The target is a GIY-YIG domain-containing protein from Rhodobacterales, and the sequence shown may be just one domain of it.

Target sequence: MSIYHLVIRSSQNCDMTHFVYIMASRPNGAIYIGRTRDLHSRVQHHRDGRSVHTAKYKIKTLVWFETHDDFDTSLRRERAIKRWRRAWKNQLIHTANPHWQDITIHIPV

The binder is an antibody Fv, starting from: VH: QVQLVQSGAEVKKPGASVKVSCKASGYTFTKYSIHWVRQAPGQGLEWMGETIIVFGTTTYNEKFKGKATMTRDTSTSTAYMELSSLRSEDTAVYYCTIEDPDIAVLTYWGQGTLVTVSS VL: DIVMTQTPLSLSVTPGQPASISCRSSQSLLDDGEFNNLEWYLQKPGQSPKLLIYKASNRFSGVPDRFSGSGSGTGFTLKISRVEAEDVGVYYCFQGRKYPYTFGGGTKLEIK

Structure prediction before any mutation:
Amino acid sequence: MSIYHLVIRSSQNCDMTHFVYIMASRPNGAIYIGRTRDLHSRVQHHRDGRSVHTAKYKIKTLVWFETHDDFDTSLRRERAIKRWRRAWKNQLIHTANPHWQDITIHIPV
Amino acid sequence: QVQLVQSGAEVKKPGASVKVSCKASGYTFTKYSIHWVRQAPGQGLEWMGETIIVFGTTTYNEKFKGKATMTRDTSTSTAYMELSSLRSEDTAVYYCTIEDPDIAVLTYWGQGTLVTVSS
Amino acid sequence: DIVMTQTPLSLSVTPGQPASISCRSSQSLLDDGEFNNLEWYLQKPGQSPKLLIYKASNRFSGVPDRFSGSGSGTGFTLKISRVEAEDVGVYYCFQGRKYPYTFGGGTKLEIK
């Protein structure tokens, strides 16, 4: 990584929020696990059917997310959750959102 | 090394209860799930239920709801299964297992506890 | 419930020869598009079951490389390339995709 890239990344550190999130088709339905720095935009991308997988399985509802301070932490968390069997993923969602409601309104600005 | 040591064999009369313990060592108890599996004499394996310790939730195979009660003591890294209203068909070996979520659902197995129910 | 069907029910194999055990599930075991939640266990005589294969094809630590797993969706195979005397026991497949979790009926492996 060049010194120029390091300077640019340093000047933006205060605004760097990383999201790990779960979209669902319905309660206990098909799910998608992702990571992004712009969750509002990413949710809209899924809703517009611009992702092949989530369009195919009608996965359009944001049901869970978590914020992280840096890329590496968010990447490790996303990878760990993706390795879990479905019952663990369901419990993660259920703990904060027992009815699998759309929580897009709760995304921090 | 992960080790699971279960309590010793039990002989019980019909109508009694039994509580089987499963002490775990060599891992972080709160990161995993504990499962219980039974094997009746000469038979295959049956999944009875689990406790996902990090979420504090217990899920039973419906076949064993009301028969089995699964609990834990985090301070001693010990899981328990109580079987109530014992009948002769509850005679079996009962295994506890530990899930490593990065490996398998039933990654590590205890040695088993034989529970015999006879009049 | 997901029904797990193993075939054959028993095998009698000459030492050094290959063995193959099949497991079929009544529903797909592909977990959220990431992996097949299918495991293989061996219960040697007088012992508790031990993990052999997880996520359909990954060998657990300490399992000899003569064991291999394959398959996806609803059809899975455990292969032993060269059977040894220590491989005797009952083999079970297991699914962790949907509650209640279920085992196959078992396959007994014996030496001829």
């Amino acid at each position: 990584m060049s010194i120029y890239h390091l300077v640019i990344r340093s000047s933006q550190n205060c605004d760097m929020t990383h999201f790990v999130y779960i979209m669902a088709s319905r309660p206990n339905g098909a799910i998608y696990i992702g990571r992004t720095r712009d969750l509002h935009s990413r949710v809209q991308h899924h809703r517009d059917g611009r992702s092949v997988h989530t369009a195919k399985y009608k996965i359009k509802t944001l049901v869970w997310f978590e914020t992280h301070d840096d890329f590496d932490t968010s990447l490790r968390r996303e990878r760990a959750i993706k390795r879990w069997r479905r019952a663990w993923k369901n419990q993660l969602i259920h703990t904060a959102n027992p009815h699998w409601q759309d929580i897009t309104i709760h995304i921090p600005v | 090394q992960v080790q699971l040591v279960q309590s010793g064999a039990e002989v019980k009369k019909p109508g009694a209860s039994v509580k089987v313990s499963c002490k775990a060592s060599g891992y972080t108890f709160t990161k995993y799930s504990i499962h219980w599996v039974r094997q009746a004499p000469g038979q295959g394996l049956e999944w009875m239920g689990e406790t996902i310790i990090v979420f504090g939730t217990t899920t039973y195979n419906e076949k064993f709801k009301g028969k089995a009660t699964m609990t834990r003591d985090t301070s001693t890294s010990t899981a328990y299964m109580e079987l109530s209203s014992l009948r002769s068909e509850d005679t079996a070996v009962y295994y506890c297992t530990i899930e490593d979520p990065d490996i398998a659902v039933l990654t590590y197995w205890g040695q088993g506890t034989l529970v015999t129910v006879s009049s | 419930d997901i029904v797990m069907t193993q075939t054959p029910l028993s095998l009698s194999v000459t030492p050094g020869q290959p063995a193959s055990i099949s497991c079929r599930s009544s529903q797909s075991l592909l977990d959220d598009g990431e992996f097949n939640n299918l495991e293989w266990y061996l219960q040697k005589p007088g012992q508790s079951p031990k993990l052999l294969i997880y996520k359909a094809s990954n060998r657990f630590s300490g399992v000899p490389d003569r064991f291999s797993g394959s398959g996806s969706g609803t059809g899975f195979t455990l292969k032993i390339s060269r059977v040894e005397a220590e491989d005797v026991g009952v083999y079970y497949c297991f699914q962790g995709r949907k509650y209640p979790y279920t085992f196959g009926g078992g396959t007994k492996l014996e030496i001829k």

The site is a mostly helical, positively charged stretch from Ala80 to Thr95, with Trp84 and Arg85 in a loop and the strand residues Ile31 and Ile33 nearby. Heavy- and light-chain residues carry the prefixes H: and L:, target residues carry none, and numbering is sequential along each chain. Every structure and outcome here comes from computer prediction, not from an assay.

## Mutant 1: H:Ile52 and H:Thr57

Together, H:p.Ile52Met and H:p.Thr57Ile are predicted to be tolerated, with essentially no change. In CDR-H2, the longer methionine keeps the isoleucine's contact with Trp88 and also reaches Ala87 and Gln91. H:Ile57 meets Gln91 as the threonine did, but H:Ser33 loses its hydrogen bond to Trp88. Gain and loss may cancel, and the starting Fv remains the best design so far.

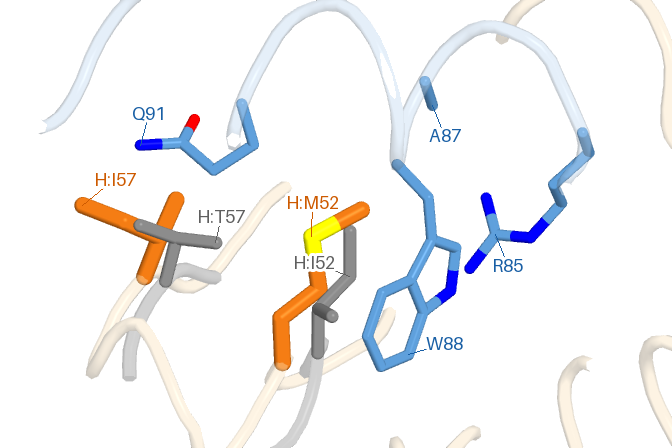
H:p.Ile52Met and H:p.Thr57Ile beside Ala87, Trp88 and Gln91, with old side chains gray, new ones orange and target residues blue. Throughout, dashed lines are the polar contacts of just the one model drawn; only those that persist from model to model count as bonds in the text.

## Mutant 2: H:Val54 and L:Phe35

The combination of H:p.Val54Tyr and L:p.Phe35Val underperforms in silico. The tyrosine still rests against Trp88. In CDR-L1, however, the valine loses the phenylalanine's contacts with Arg83 and Trp84, and L:Glu34 leaves Lys82. The missing ring is a plausible cause, though the edits are not separated here.

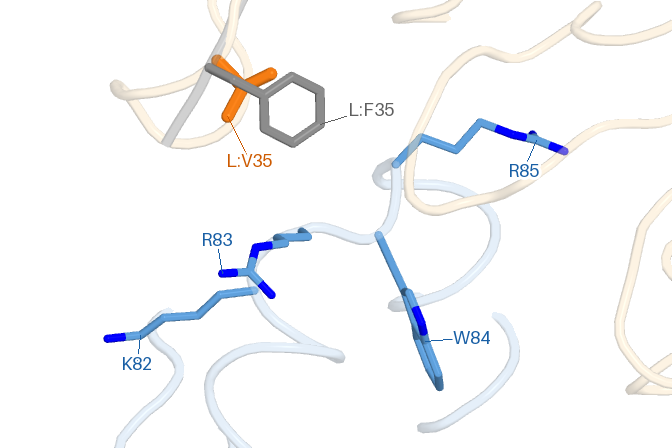
L:p.Phe35Val with Lys82, Arg83, Trp84 and Arg85.

## Mutant 3: L:Tyr99 and L:Tyr101

With L:p.Tyr99Arg and L:p.Tyr101Phe, the modelled interaction gets much weaker. In CDR-L3, L:Tyr99 originally touches Ala87, while L:Tyr101 lies against Arg85 and hydrogen-bonds to it. The mutant cannot be placed reliably, so its contacts are unknown. Adding positive charge near a basic surface and removing a bonding hydroxyl could each contribute.

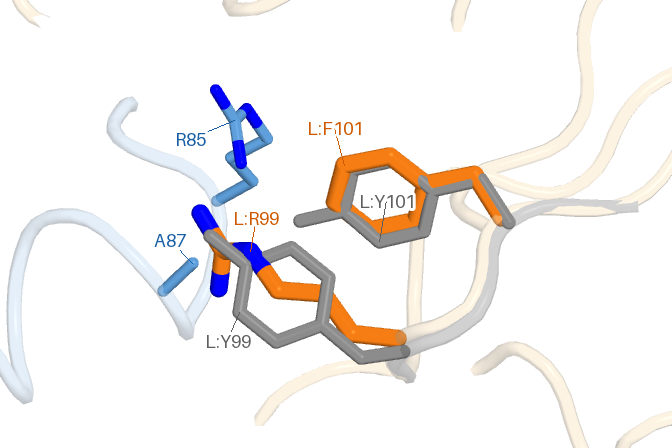
L:p.Tyr99Arg and L:p.Tyr101Phe laid onto the earlier design's pose, with Arg85 and Ala87.

## Mutant 4: L:Asp31 and L:Phe35

The calculation disfavors L:p.Asp31Gly paired with L:p.Phe35Trp. Glycine gives up the aspartate's contact with Arg86, including a hydrogen bond to its backbone, and L:Glu34 loses Lys82. Tryptophan retains Arg83 and Trp84 and adds Arg85, to which H:His35 now hydrogen-bonds. These gains apparently fail to cover the losses, but neither edit can be blamed alone.

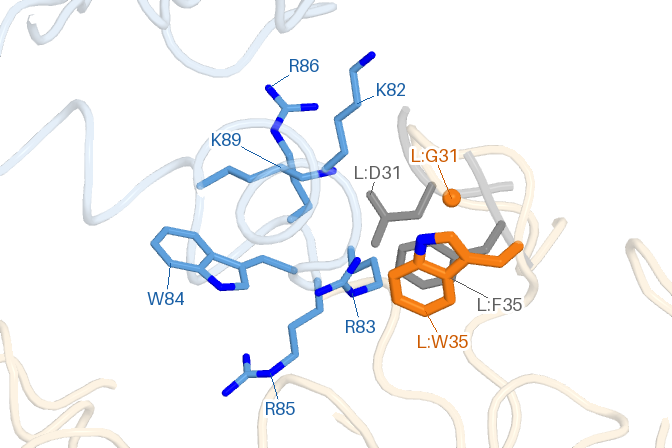
L:p.Asp31Gly and L:p.Phe35Trp with the stretch from Lys82 to Arg86, and Lys89.

## Mutant 5: H:Phe55 and L:Asp32

An Fv carrying H:p.Phe55Met and L:p.Asp32Ser is predicted to bind far worse. In the starting design, H:Phe55 covers Trp88, Gln91 and Leu92, while L:Asp32 touches Ile31 and forms salt bridges with Arg86 and Lys89. No dependable arrangement emerges for the mutant. It gives up both an aromatic ring and a complementary charge, and either could matter.

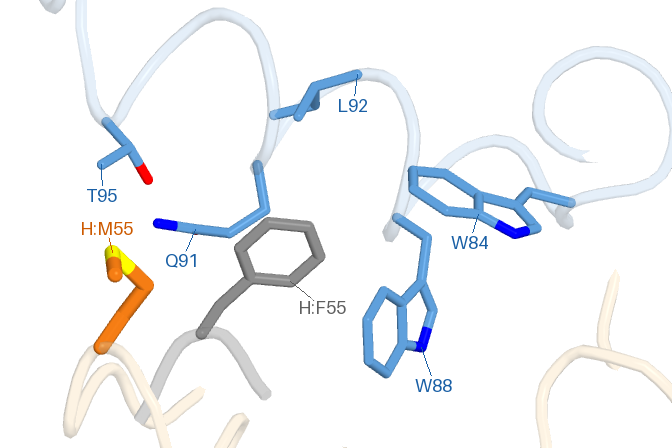
H:p.Phe55Met with Trp84, Trp88, Gln91, Leu92 and Thr95.

## Mutant 6: H:Phe55

On its own, H:p.Phe55Val is strongly disfavored by the calculation. The short valine keeps only Gln91, and H:Ser33, H:Ile52 and H:Val54 all lose Trp88. H:Ile52 turns to Gln91 and CDR-H3 gains contacts with Trp84, without making up the difference. The phenylalanine seems to hold its neighbors against Trp88 as well.

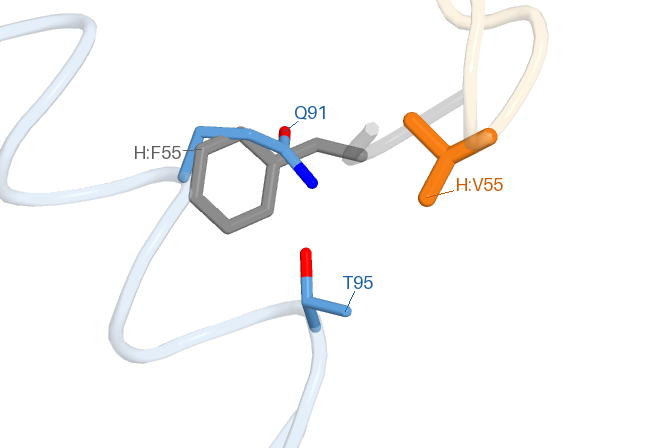
H:p.Phe55Val with Gln91 and Thr95, the old binder laid onto the new pose.

## Mutant 7: H:Phe55

H:p.Phe55Leu underperforms in silico by a wide margin. Leucine is hydrophobic and larger than valine, yet the complex is too uncertain to read contacts from. This suggests that covering Trp88, Gln91 and Leu92 takes a flat ring, not simply a greasy side chain.

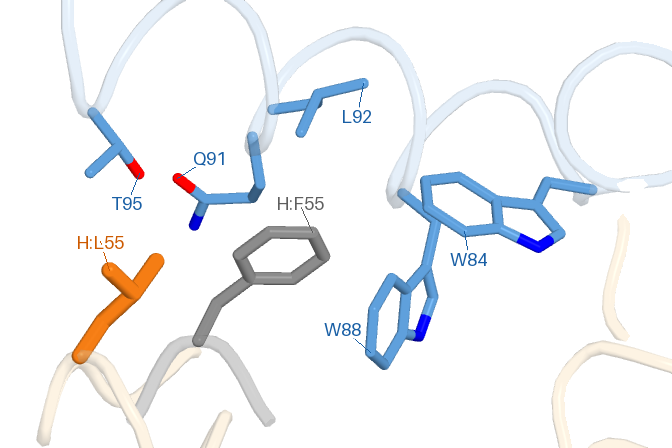
H:p.Phe55Leu with Trp84, Trp88, Gln91, Leu92 and Thr95.

## Mutant 8: L:Phe35

The single edit L:p.Phe35Ile is predicted to be damaging. Isoleucine only grazes Arg83 and misses Trp84. L:Asp31 also loses its hydrogen bond to Arg86, L:Asp32 its salt bridge with Lys89, and H:Phe55 its contact with Trp88. As with valine here, a branched side chain appears to be a poor substitute for a ring that can lie along an arginine.

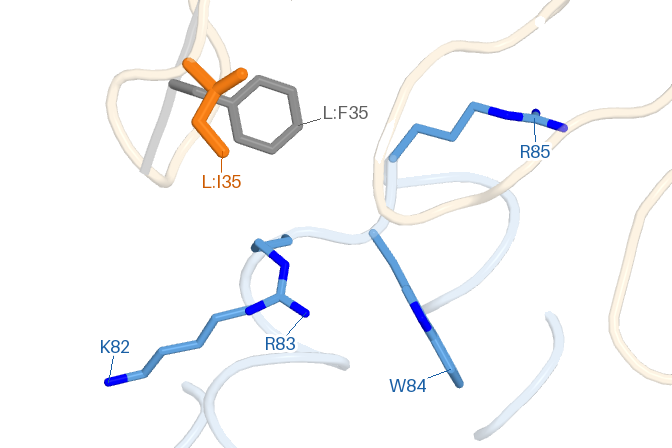
L:p.Phe35Ile with Lys82, Arg83, Trp84 and Arg85.

## Mutant 9: L:Gly96

The modelled interaction becomes far weaker with L:p.Gly96Arg. This CDR-L3 glycine sits just within reach of Arg85, and the mutant has no trustworthy placement. A long, positive side chain would probably crowd and repel the target's arginine.

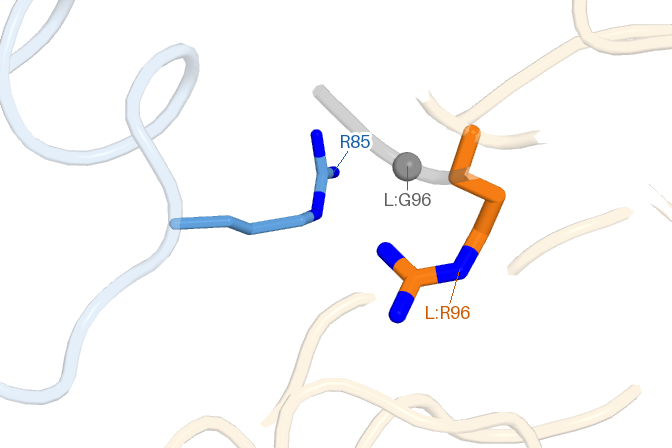
L:p.Gly96Arg beside Arg85.

## Mutant 10: H:Ser33

H:p.Ser33Met is predicted to be highly damaging. The CDR-H1 serine hydrogen-bonds to Trp88, and with methionine the model finds no convincing complex. Mutant 1 lost that bond at no net cost, so the added bulk may be the greater problem.

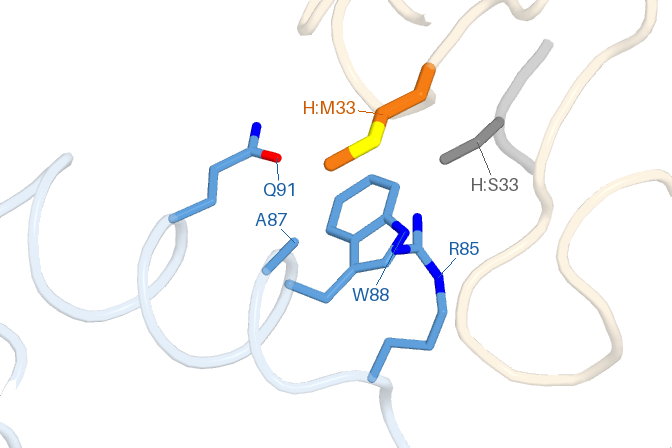
H:p.Ser33Met with Arg85, Ala87, Trp88 and Gln91.

## Mutant 11: H:Ser33 and H:Ile52

Combining H:p.Ser33Glu with H:p.Ile52Val gives much worse predicted binding. Both original residues meet Trp88, and the new arrangement is unresolved. Glutamate, like methionine, may be too long for the serine's place, while valine offers less surface than isoleucine. Their shares of the loss are unknown.

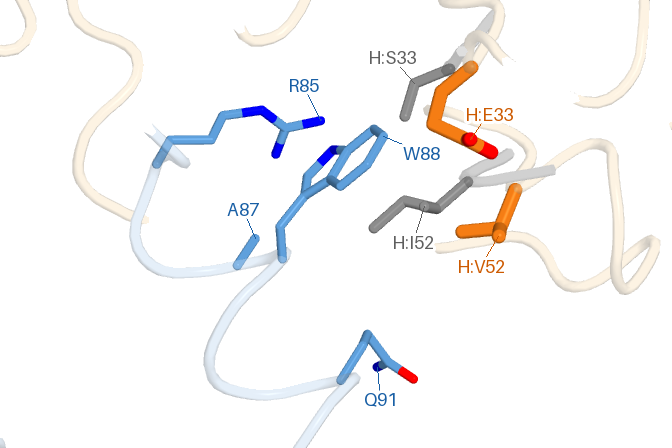
H:p.Ser33Glu and H:p.Ile52Val laid onto the earlier design's pose, with Arg85, Ala87, Trp88 and Gln91.

## Mutant 12: H:Phe55

H:p.Phe55Tyr is disfavored by the calculation, though less severely than valine or leucine. The tyrosine keeps Gln91 but trades Trp88 and Leu92 for Thr95. H:Ile52 and H:Thr57 gain contacts with Gln91, and H:Pro101 with Trp84, while H:Val54 loses Trp88 and H:Asp102 its salt bridge with Arg83. Keeping a ring seems to help, but the hydroxyl may push it off the hydrophobic patch.

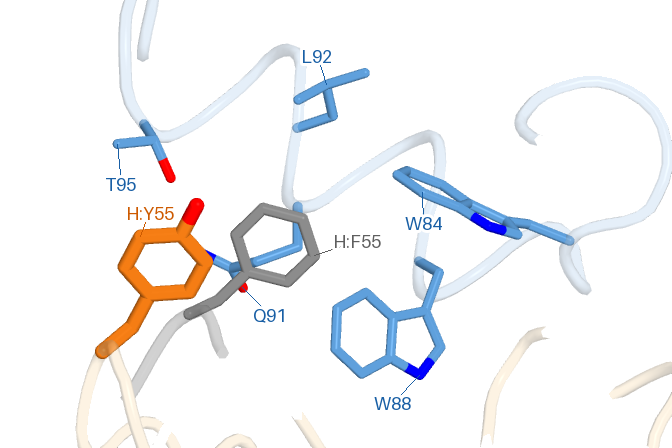
H:p.Phe55Tyr with Trp84, Trp88, Gln91, Leu92 and Thr95.

## Mutant 13: L:Gly33 and L:Glu34

The pair L:p.Gly33Ser and L:p.Glu34Gly outperforms the starting design in silico. Serine takes over the glutamate's contact with Lys82, which the glycine at position 33 did not reach. L:Asp31 and L:Asp32 give up their bonds to Arg86 and converge on Lys89, and L:Phe35 exchanges Trp84 for Lys82. Moving the flexible glycine along by one position may let CDR-L1 settle more comfortably. Both edits are carried forward as the best design so far.

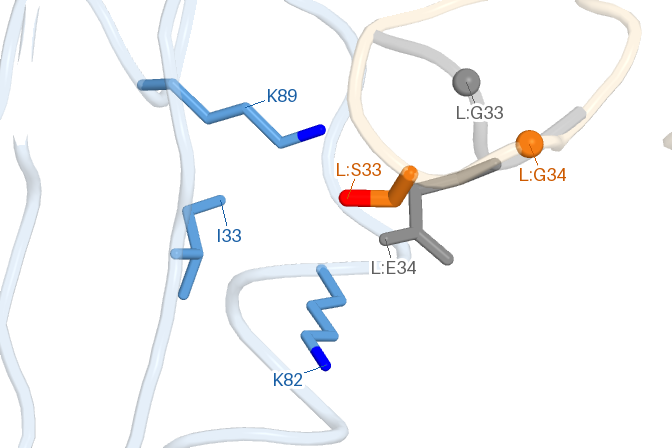
L:p.Gly33Ser and L:p.Glu34Gly with the target's Ile33, Lys82 and Lys89.

## Mutant 14: H:Tyr32

Added to that design, H:p.Tyr32Ile makes the modelled interaction much weaker. The tyrosine only brushes Trp88, and the mutant's position on the target is uncertain. So light a contact does not explain the result, though the ring may support the shape of CDR-H1.

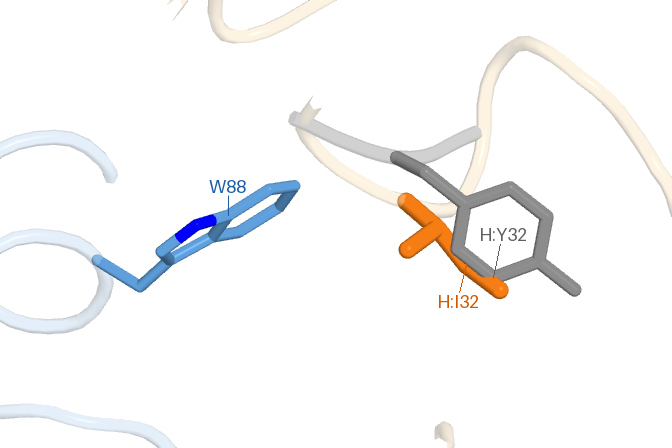
H:p.Tyr32Ile beside Trp88.

## Mutant 15: H:Val105

H:p.Val105Ala is predicted to be advantageous. Valine and alanine alike make only marginal contact with Arg85, but that arginine changes partners. It leaves its salt bridge with H:Glu50 and hydrogen bond with L:Tyr101 for a salt bridge with L:Glu39 and a hydrogen bond with the H:Ala104 backbone. H:Thr57 also gains a hydrogen bond to Gln91. Trimming this CDR-H3 side chain probably gives Arg85 room to sit better between the chains. The edit joins the best design so far.

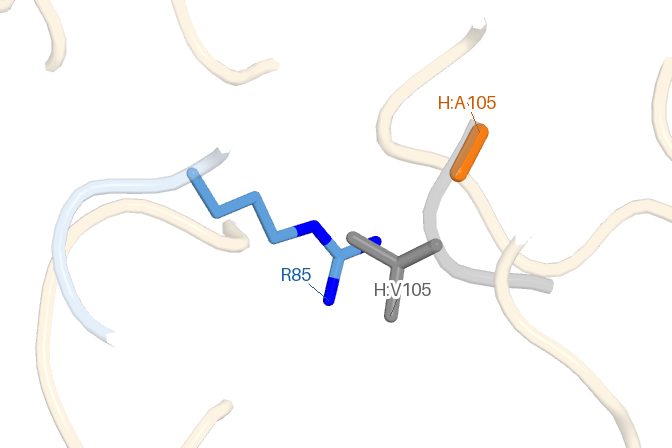
H:p.Val105Ala beside Arg85.

## Mutant 16: H:Ala104

With H:p.Ala104Trp, the Fv is predicted to bind far worse than the best design so far. The backbone bond to Arg85 survives, and the tryptophan adds contact with Trp84 and Arg85 and a hydrogen bond to the Arg83 backbone. Around Trp88, however, H:Val54 and H:Phe55 lose contact, H:Ser33 touches without hydrogen-bonding, and H:Glu50 forms a bond instead. The bulky ring seems to win local contacts by displacing CDR-H2.

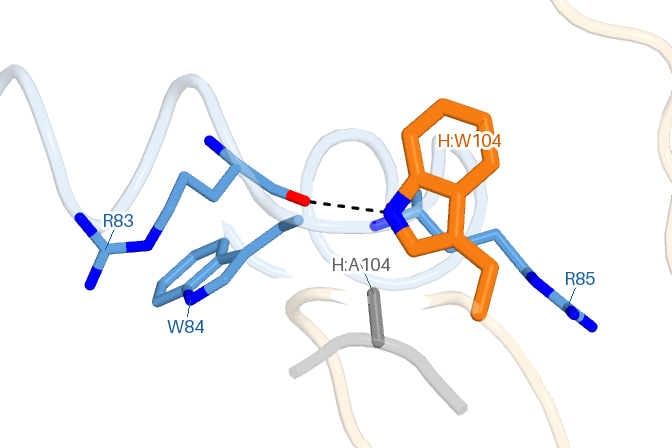
H:p.Ala104Trp with Arg83, Trp84 and Arg85.

## The resulting design

The best design overall is mutant 15, which carries L:p.Gly33Ser, L:p.Glu34Gly and H:p.Val105Ala. It is predicted to bind far better than the starting Fv, and its interface is modelled with confidence.

Final sequence: VH: QVQLVQSGAEVKKPGASVKVSCKASGYTFTKYSIHWVRQAPGQGLEWMGETIIVFGTTTYNEKFKGKATMTRDTSTSTAYMELSSLRSEDTAVYYCTIEDPDIAALTYWGQGTLVTVSS VL: DIVMTQTPLSLSVTPGQPASISCRSSQSLLDDSGFNNLEWYLQKPGQSPKLLIYKASNRFSGVPDRFSGSGSGTGFTLKISRVEAEDVGVYYCFQGRKYPYTFGGGTKLEIK

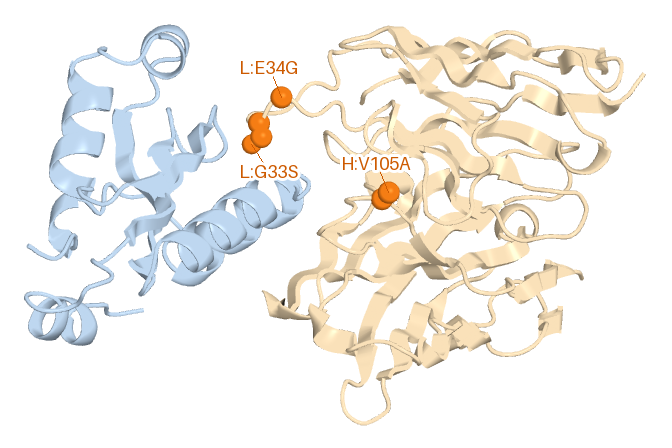
The whole final complex, with the target pale blue, the binder pale orange and side chains that differ from the start as orange spheres.

## What the predictions favor

At Trp88, Gln91 and Leu92, the predictions favor phenylalanine at H:55, supported by hydrophobic H:Ile52 and H:Val54, a small serine at H:33 and the neighboring H:Tyr32. Arg85 is best served by room and acidic partners: H:Glu99 and L:Glu39, with alanine at H:104 and H:105 and glycine at L:96.

Along the rest of the basic face, the favored design pairs H:Asp102 with Arg83, and L:Asp31 and L:Asp32 with Lys89. L:Phe35 lies against Lys82 and Arg83, preceded by the serine–glycine pair, and the CDR-L3 tyrosines meet Arg85 and Ala87.

The calculations argue against aliphatic replacements for either phenylalanine, a hydroxyl on H:Phe55, longer side chains at H:33, and bulk or positive charge beside Arg85. Extra contacts do not appear worthwhile when they cost CDR-H2 its hold on Trp88.